# Tuning an antibody against a glutaredoxin family protein

The target, a glutaredoxin family protein from Actinomycetota (possibly one domain of it): MKVTIIGRPGCHLCEVAEGVIKDLILERDIEFEKLSILDDPKLAARYSEEIPVILIDGKVHDIFRVDEKRFLNAIGDGSTR

The starting antibody Fv, with heavy-chain and light-chain variable domains: VH: QVQLTESGPGLVAPSQSLSITCTVSGFSLTDYHIHWVRQPPGKGLEWLVVIKQNGKTYYNSALKSRLSISKDNSKSQVFLKMNSLQTDDTAMYYCARFGPKDYWGQGTTLTVSS VL: DIELTQSPATLSVTPGDSVSLSCRASQSIENKLHWYQQKSHESPRLLIKYASKLESGIPSRFSGSGSGTDFTLSINSVETEDFGMYFCQQKFDYPYTFGGGTKLEIK

This is the structural model for those sequences.
Amino acid sequence: MKVTIIGRPGCHLCEVAEGVIKDLILERDIEFEKLSILDDPKLAARYSEEIPVILIDGKVHDIFRVDEKRFLNAIGDGSTR
Amino acid sequence: QVQLTESGPGLVAPSQSLSITCTVSGFSLTDYHIHWVRQPPGKGLEWLVVIKQNGKTYYNSALKSRLSISKDNSKSQVFLKMNSLQTDDTAMYYCARFGPKDYWGQGTTLTVSS
Amino acid sequence: DIELTQSPATLSVTPGDSVSLSCRASQSIENKLHWYQQKSHESPRLLIKYASKLESGIPSRFSGSGSGTDFTLSINSVETEDFGMYFCQQKFDYPYTFGGGTKLEIK
Repeated sequence: MKVTIIGRPGCHLCEVAEGVIKDLILERDIEFEKLSILDDPKLAARYSEEIPVILIDGKVHDIFRVDEKRFLNAIGDGSTR
Repeated sequence: QVQLTESGPGLVAPSQSLSITCTVSGFSLTDYHIHWVRQPPGKGLEWLVVIKQNGKTYYNSALKSRLSISKDNSKSQVFLKMNSLQTDDTAMYYCARFGPKDYWGQGTTLTVSS
Repeated sequence: DIELTQSPATLSVTPGDSVSLSCRASQSIENKLHWYQQKSHESPRLLIKYASKLESGIPSRFSGSGSGTDFTLSINSVETEDFGMYFCQQKFDYPYTFGGGTKLEIK
């Protein structure tokens, strides 16, 4: 399973979302990647002004923020942490 | 190469306080949680506390009144403190970084004896 | 707190025997059950994660099964290096409790 965050440097919402995701996945067997719209015109075109975009296995899970319970459910984890 | 190493006083008298240090290398404390686990001689493992990468902490409620945990990210050190030691606090104390791969220190023995 | 009950407390076997060790949780922990081996004077060594996933570098004679509340560690054809203590741990909710352990010893 792979979790991707699409954002850019200096994006406060992106930093908050990244912190929540890292806290939730650090002790799980989950691959993490961070991409920037500044590095890829296709990402900028596709996701325009919806950053941060959170992908789970390539599918959009959420934008702008991460809800802990929704995220854990989406990765198939019923724990409270 | 990820490594965790515990260090502590070895022998302490009852009612005194303990400070054990976990020194880590091969990773940053800003990126991983650190857990403490103890094991009395010949007995099972007891989870004590976690300090998360962001500094948030969760304690085993049975010991919360006597435990505190802190860290210094720049020194790669985690500090476990325990007050009001009794003889049944005699144990091996481990720090660990949990999964997907586990990394455990070799442990440090604490003996609480008069 | 989530309690883990391991049985039997001691298992005496001859090398070549196949064995199963039980861990039972006081509530559902889904697949958040991990198995450790501990030899004398050593730190715990992770064998199985998420009930059934073999850790890298662990011999394939080790396997895990179960979900919810009932979990099993199996060793197919025990080798002399396998004797020692075995603990289960849940990582479903804090505190991340351990079972009381099963001692695997030579008969």

The site joins two stretches of the target. One runs from helical Asp23 and Leu26 into a loop bearing Glu27, Arg28 and Asp29; the other is the tail from Ile75 to Arg81. Initially, the heavy chain mainly meets Asp23 through Glu27, while the light chain covers Asp29 and much of the tail.

Every structure and outcome here is computed, not measured. Numbering is sequential along each chain. Each variant is built on, and compared with, the best design so far, called the template.

## 1. Heavy-chain position 32

Q: What does heavy-chain Tyr32Leu do in CDR-H1?

A: The modelled interface deteriorates sharply, and the variant cannot be placed reliably. The tyrosine only grazes target Leu26, so that contact hardly explains the loss. Its ring may help shape the loop.

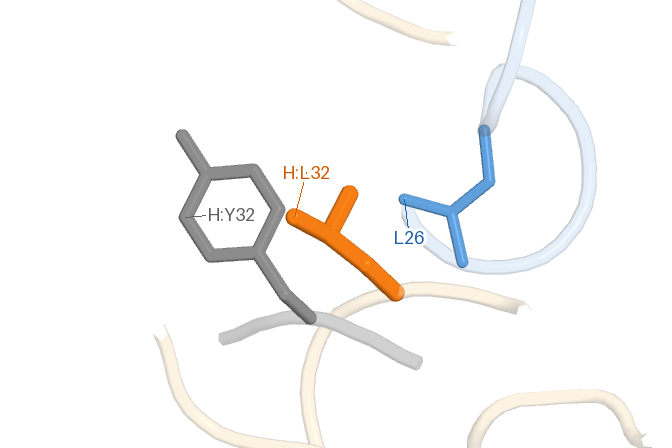
Heavy-chain Tyr32Leu beside target Leu26, with the old side chain gray, the new one orange and target residues blue. Dashes in these pictures mark polar contacts in a single prediction; a bond that most other predictions lack is treated as absent in the text.

## 2. Heavy-chain position 54

Q: How does heavy-chain Asn54Ser fare in CDR-H2?

A: It improves the modelled interface and becomes the template. Asparagine brushes target Asp23, whereas serine hydrogen-bonds to it, with a backbone bond as well. Heavy-chain His33 and Lys52 gain bonds to Asp23's backbone, although Lys52 loses its salt bridge. The smaller side chain probably lets the loop settle closer.

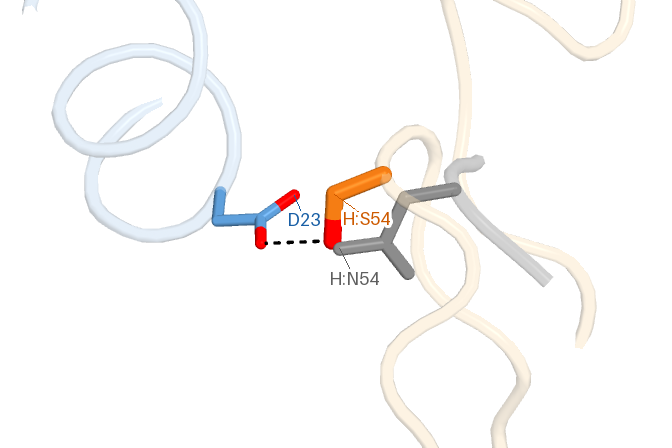
Heavy-chain Asn54Ser with target Asp23.

## 3. Heavy-chain positions 32 and 98, light-chain position 30

Q: What follows from heavy-chain Tyr32Trp/Phe98Ser with light-chain Glu30Gln?

A: The modelled interface deteriorates badly. Trp32 still only skims target Leu26, and Ser98 meets target Glu27 with far less bulk than phenylalanine. Gln30 removes a like-charge pairing with target Asp77 but loses the hydrogen bond to the backbone of target Gly78. No single change can be blamed.

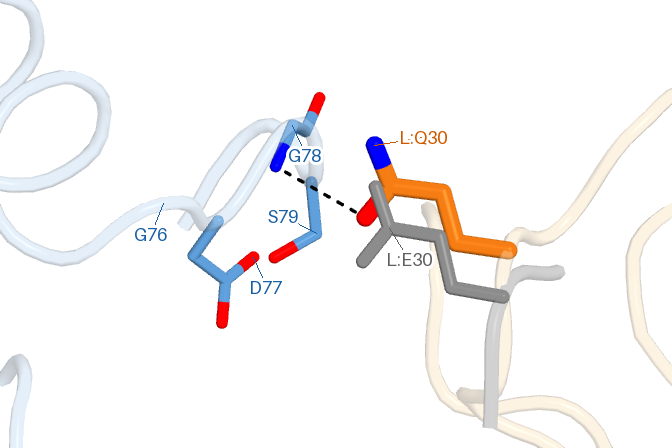
Light-chain Glu30Gln near target Gly76 through Ser79.

## 4. Heavy-chain position 98

Q: What happens with heavy-chain Phe98Val in CDR-H3?

A: There is a large deterioration in the modelled interface, and no dependable binding arrangement emerges. Phenylalanine rests against target Glu27. Valine, like the serine before it, may be too small to fill that space.

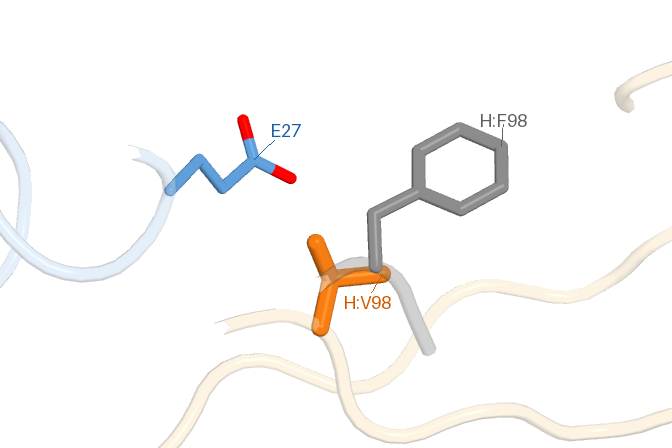
Heavy-chain Phe98Val with target Glu27.

## 5. Heavy-chain position 54, light-chain positions 30 and 96

Q: How about heavy-chain Ser54Asn with light-chain Glu30Ser/Tyr96Arg?

A: The modelled interface deteriorates steeply, leaving the antibody's position uncertain. The variant undoes the serine that bonds to target Asp23, replaces the glutamate that bonds to target Gly78, and adds a charge near target Glu27. Their effects cannot be separated here.

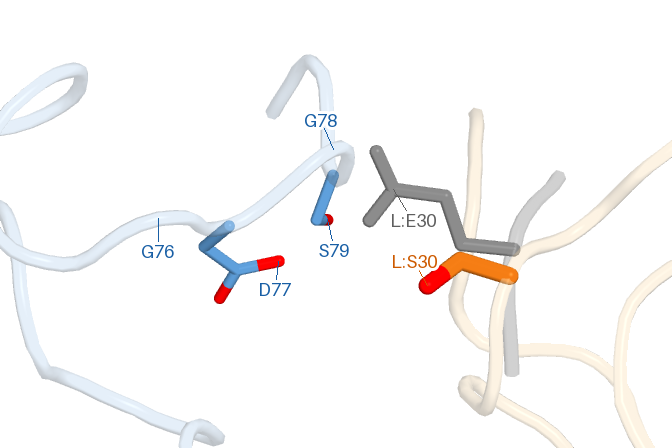
Light-chain Glu30Ser near target Gly76 through Ser79.

## 6. Light-chain position 55

Q: What is the effect of light-chain Glu55Leu in CDR-L2?

A: The modelled interface improves, and Leu55 joins Ser54 of the heavy chain in the template. Neither glutamate nor leucine touches the target consistently. However, light-chain Lys49 gains a salt bridge to target Asp29, while light-chain Tyr50 loses its bond to the backbone of target Glu27. Removing a nearby negative charge may free Lys49 to face the target.

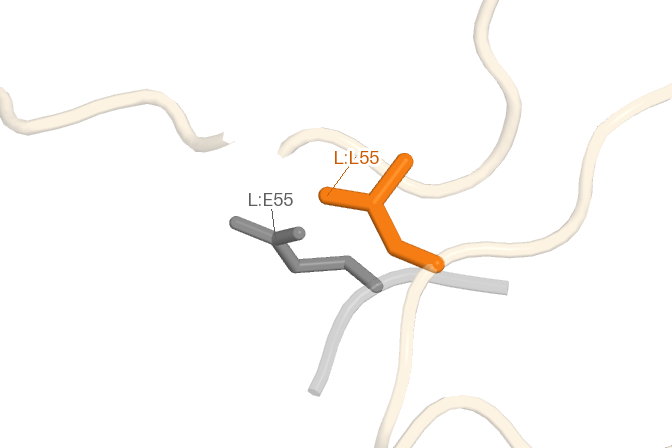
Light-chain Glu55Leu, with no target residue close enough to draw.

## 7. Heavy-chain position 53

Q: Where does heavy-chain Gln53Met lead?

A: To a marked deterioration of the modelled interface. Glutamine hydrogen-bonds to target Asp23 and the backbone of target Gly19. Methionine lies against Asp23 and Leu26 but cannot make those bonds. The antibody shifts, forming some new contacts while heavy-chain Asp31 loses its salt bridge to target Lys22. The amide seems to help fix the binding position.

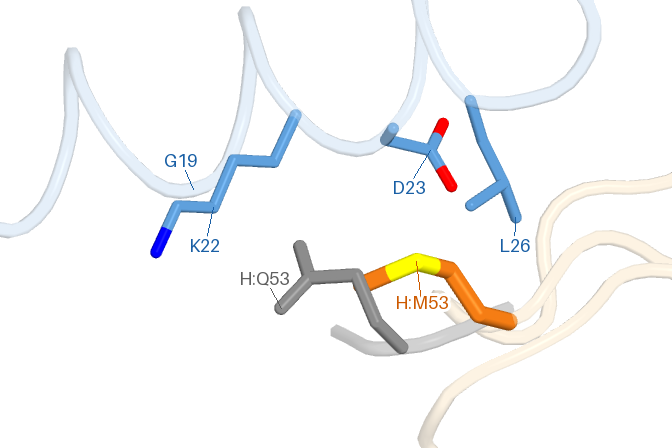
Heavy-chain Gln53Met among target Gly19, Lys22, Asp23 and Leu26.

## 8. Light-chain position 96

Q: What does light-chain Tyr96Arg do on its own in CDR-L3?

A: The modelled interface holds about steady, so the template stays. Tyrosine just reaches target Glu27, whereas arginine forms a salt bridge with it, and light-chain Tyr94 adds a backbone bond to target Arg81. The cost of stripping water from the charges may cancel these gains.

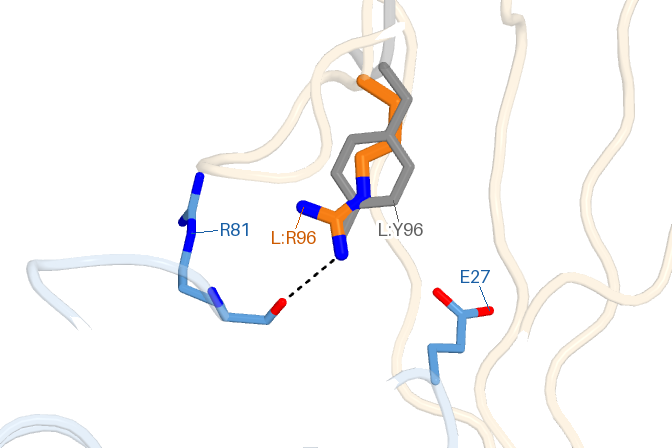
Light-chain Tyr96Arg with target Glu27 and Arg81.

## 9. Heavy-chain position 52

Q: How does heavy-chain Lys52Arg turn out?

A: The modelled interface deteriorates severely, with no trustworthy placement. Lysine sits against target Asp23 and bonds to its backbone. Arginine keeps the charge but has a broader tip, and the contacts do not show why this template takes it so poorly.

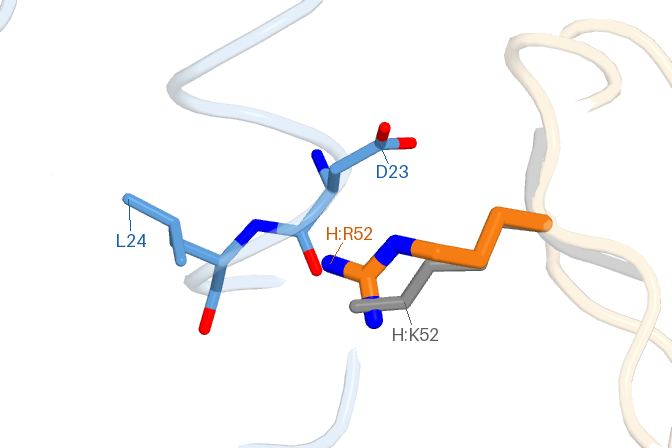
Heavy-chain Lys52Arg, laid onto the earlier design's pose, with target Asp23 and Leu24.

## 10. Heavy-chain position 33

Q: What comes of heavy-chain His33Arg?

A: A large deterioration in the modelled interface, with the complex left poorly defined. Histidine nestles against target Asp23, Leu26 and Glu27 and bonds to Asp23's backbone. Arginine complements the acids in charge, but may be too long for this close fit.

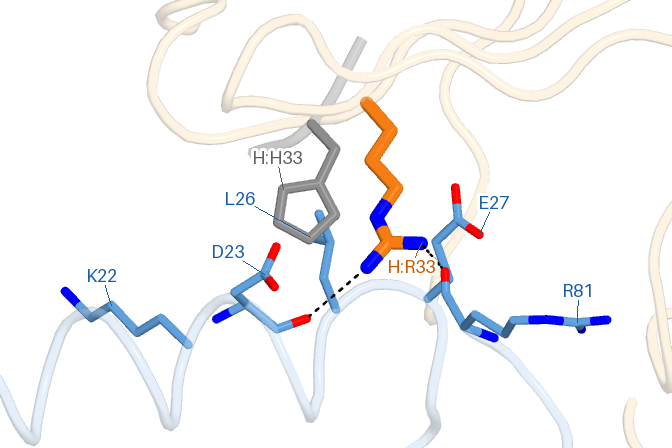
Heavy-chain His33Arg among target Lys22, Asp23, Leu26, Glu27 and Arg81.

## 11. Heavy-chain position 52, light-chain positions 30 and 92

Q: What about heavy-chain Lys52Arg with light-chain Glu30Lys/Phe92Tyr?

A: Together they improve the modelled interface, and all three enter the template. Arg52 keeps the bond to target Asp23's backbone and adds a salt bridge, despite lying near positive target Arg81. Lys30 gives up the bond to target Gly78 and only brushes Gly76, but ends the like-charge pairing with Asp77.

Where Phe92 covered target Gly78 and Ser79, Tyr92 lies along Gly76 through Gly78, bonding backbone to backbone with Gly78. Light-chain Lys32 gains a bond to target Ile75's backbone, while heavy-chain contacts with target Gly19 and Lys22 weaken or disappear. Credit belongs to the set: Arg52 fared poorly alone, so its value evidently depends on context.

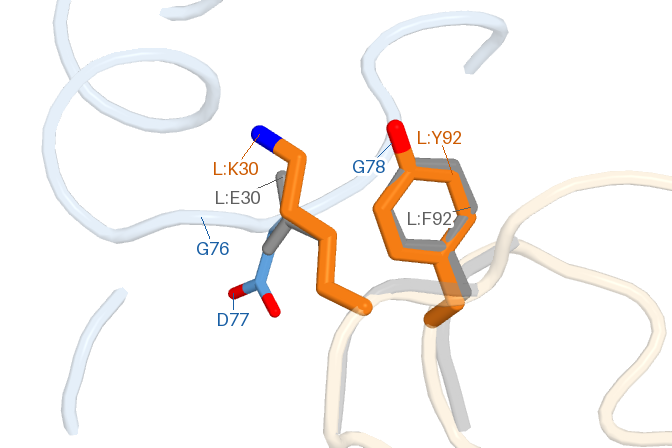
Light-chain Glu30Lys/Phe92Tyr with target Gly76, Asp77 and Gly78, the old binder laid onto the new pose.

## 12. Light-chain position 32

Q: What does light-chain Lys32Asn do in CDR-L1?

A: The modelled interface deteriorates greatly. Although close to positive target Arg28, lysine forms a salt bridge with target Asp77 and bonds to Ile75's backbone. Short, neutral asparagine makes no lasting contact, and CDR-L3 loses contacts with target Arg28, Gly78 and Arg81. The lysine appears to hold the tail in place.

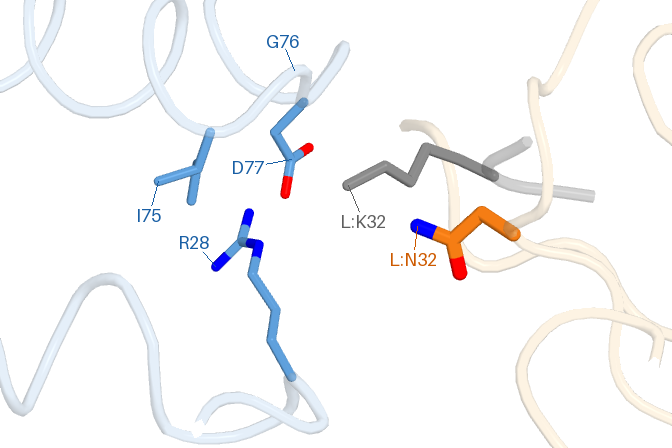
Light-chain Lys32Asn with target Arg28, Ile75, Gly76 and Asp77.

## 13. Light-chain positions 32, 93 and 96

Q: How does light-chain Lys32Asn/Asp93Ser/Tyr96Arg compare?

A: Here the modelled interface deteriorates sharply. Asn32 only grazes target Arg28 and Gly76, and Ser93 loses aspartate's hydrogen bonds to target Thr80. Arg96 trades a bond to target Arg28 for a salt bridge with Glu27. Losing Lys32 could be enough to explain the result.

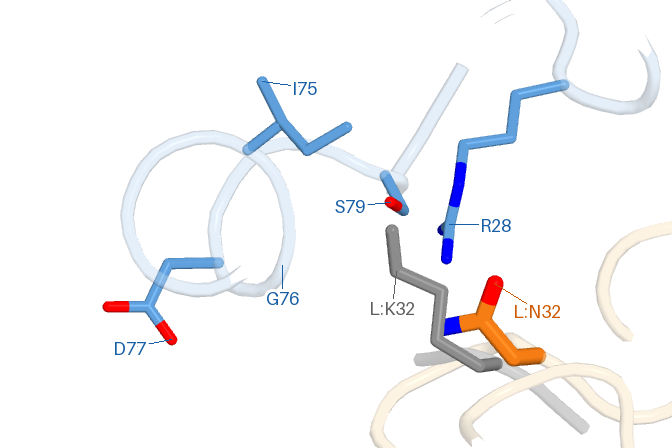
Light-chain Lys32Asn with target Arg28, Ile75, Gly76, Asp77 and Ser79.

## 14. Heavy-chain position 101

Q: What happens with heavy-chain Lys101Asn in CDR-H3?

A: The modelled interface is essentially unchanged, and the change is not kept. Neither residue engages the target steadily, which may explain the tolerance. Heavy-chain His33 regains some packing against target Asp23, to no clear benefit.

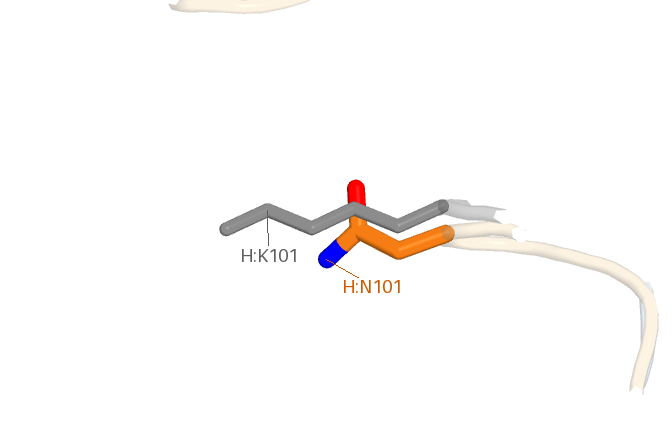
Heavy-chain Lys101Asn, with no target residue near enough to draw.

## 15. Light-chain position 32

Q: How does light-chain Lys32Tyr fare?

A: It makes the modelled interface deteriorate markedly. The ring leans on target Arg28 but replaces neither lysine's salt bridge to Asp77 nor its bond to Ile75. Light-chain Tyr92 and Asp93 also lose tail contacts, suggesting that bulk cannot stand in for the charge.

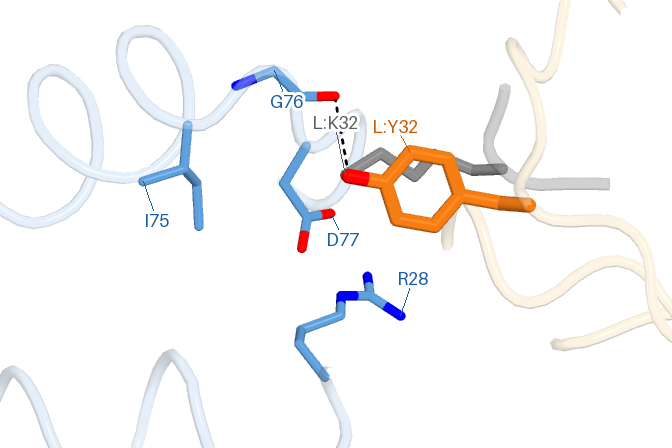
Light-chain Lys32Tyr with target Arg28, Ile75, Gly76 and Asp77.

## 16. Light-chain position 32

Q: And light-chain Lys32Asp?

A: The deterioration in the modelled interface is large. Aspartate forms a salt bridge with target Arg28, but the links to Ile75 and Asp77 vanish, and light-chain Asp93 loosens its hold on target Gly78 and Thr80. Securing the tail seems to matter more than matching Arg28's charge.

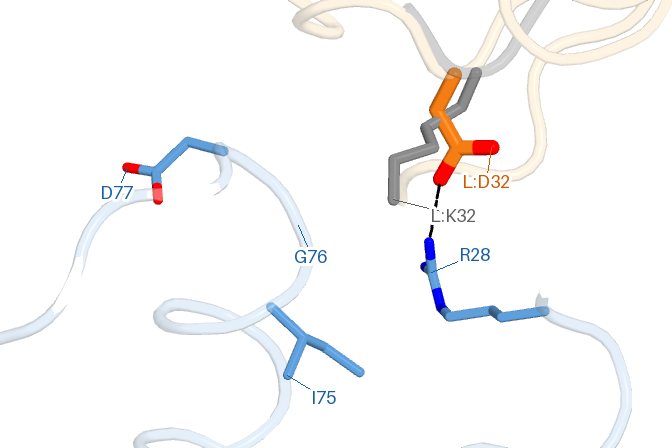
Light-chain Lys32Asp with target Arg28, Ile75, Gly76 and Asp77.

## 17. Light-chain positions 29, 32 and 93

Q: What results from light-chain Ile29Val/Lys32Asn/Asp93Ser?

A: The modelled interface deteriorates badly. Position 29 stays off the target, and Asn32 drops the lysine's contacts. Ser93 still touches target Gly78 but no longer bonds to Thr80, and packing against target Arg81 is lost. Since Lys32Asn is so costly alone, the other changes are hard to judge.

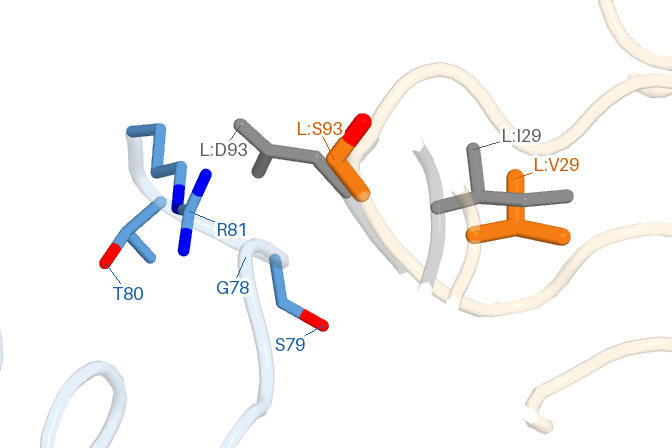
Light-chain Ile29Val/Asp93Ser with target Gly78, Ser79, Thr80 and Arg81.

## 18. Heavy-chain position 53, light-chain positions 53 and 96

Q: What about heavy-chain Gln53Tyr with light-chain Lys53Tyr/Tyr96Arg?

A: The modelled interface deteriorates severely, and no convincing complex forms. In the template, heavy-chain Gln53 bonds to target Asp23, light-chain Lys53 skims target Asp29, and Tyr96 bonds to target Arg28. Losing the glutamine is a plausible cause, given the methionine result, but is not isolated here.

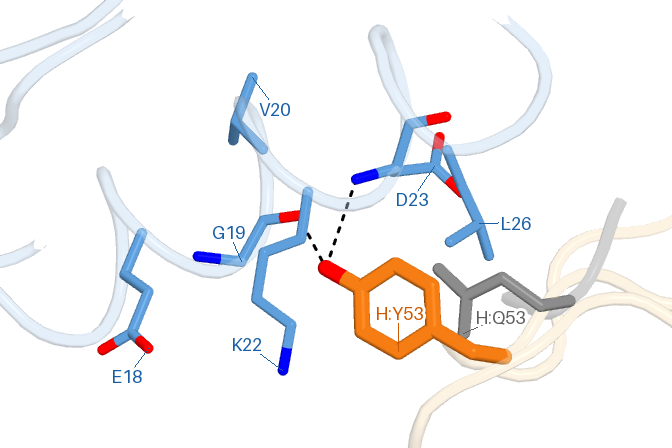
Heavy-chain Gln53Tyr near target Gly19, Lys22, Asp23 and Leu26.

## What this target wants

The best design is variant 11, carrying heavy-chain Lys52Arg/Asn54Ser and light-chain Glu30Lys/Glu55Leu/Phe92Tyr. Its modelled interface is confidently predicted and greatly improved over the start.

Its sequence: VH: QVQLTESGPGLVAPSQSLSITCTVSGFSLTDYHIHWVRQPPGKGLEWLVVIRQSGKTYYNSALKSRLSISKDNSKSQVFLKMNSLQTDDTAMYYCARFGPKDYWGQGTTLTVSS VL: DIELTQSPATLSVTPGDSVSLSCRASQSIKNKLHWYQQKSHESPRLLIKYASKLLSGIPSRFSGSGSGTDFTLSINSVETEDFGMYFCQQKYDYPYTFGGGTKLEIK

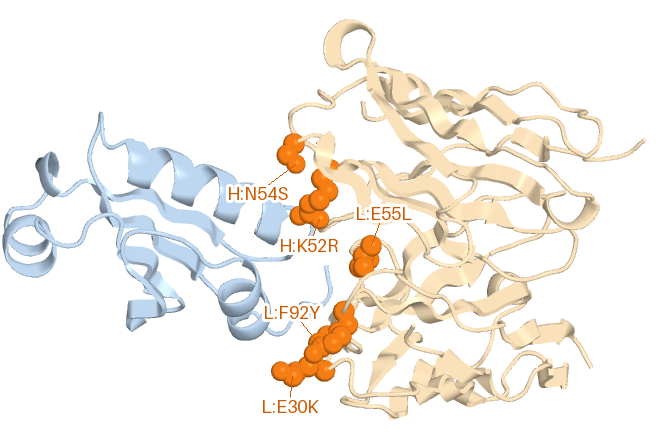
The final complex, with the target pale blue, the binder pale orange and side chains that differ from the start as orange spheres.

Along target Asp23 to Glu27, the predictions favor close-fitting hydrogen-bonding groups: heavy-chain His33, His35 and Gln53. They also favor serine at heavy-chain 54, though its direct bonds do not persist in the final model, and keeping the rings of heavy-chain Tyr32 and Phe98. Heavy-chain Arg52 is favored only alongside light-chain Lys30 and Tyr92.

At target Arg28 and Asp29, the favored design uses light-chain Lys49 for a salt bridge, Tyr50 and Tyr96 for hydrogen bonds, and uncharged Leu55 behind the contact surface.

On the tail, the clearest predicted need is light-chain Lys32, long and positive, reaching target Ile75 and Asp77. Light-chain Tyr92 covers the glycine-rich stretch, Asp93 bonds to target Thr80, and heavy-chain Tyr58 and light-chain Tyr94 rest against target Arg81.

The predictions argue against neutral or acidic replacements for light-chain Lys32, shrinking heavy-chain Phe98, removing the amide of heavy-chain Gln53, or putting arginine at heavy-chain 33. Even on this acidic site, an added salt bridge does not by itself mean better predicted binding.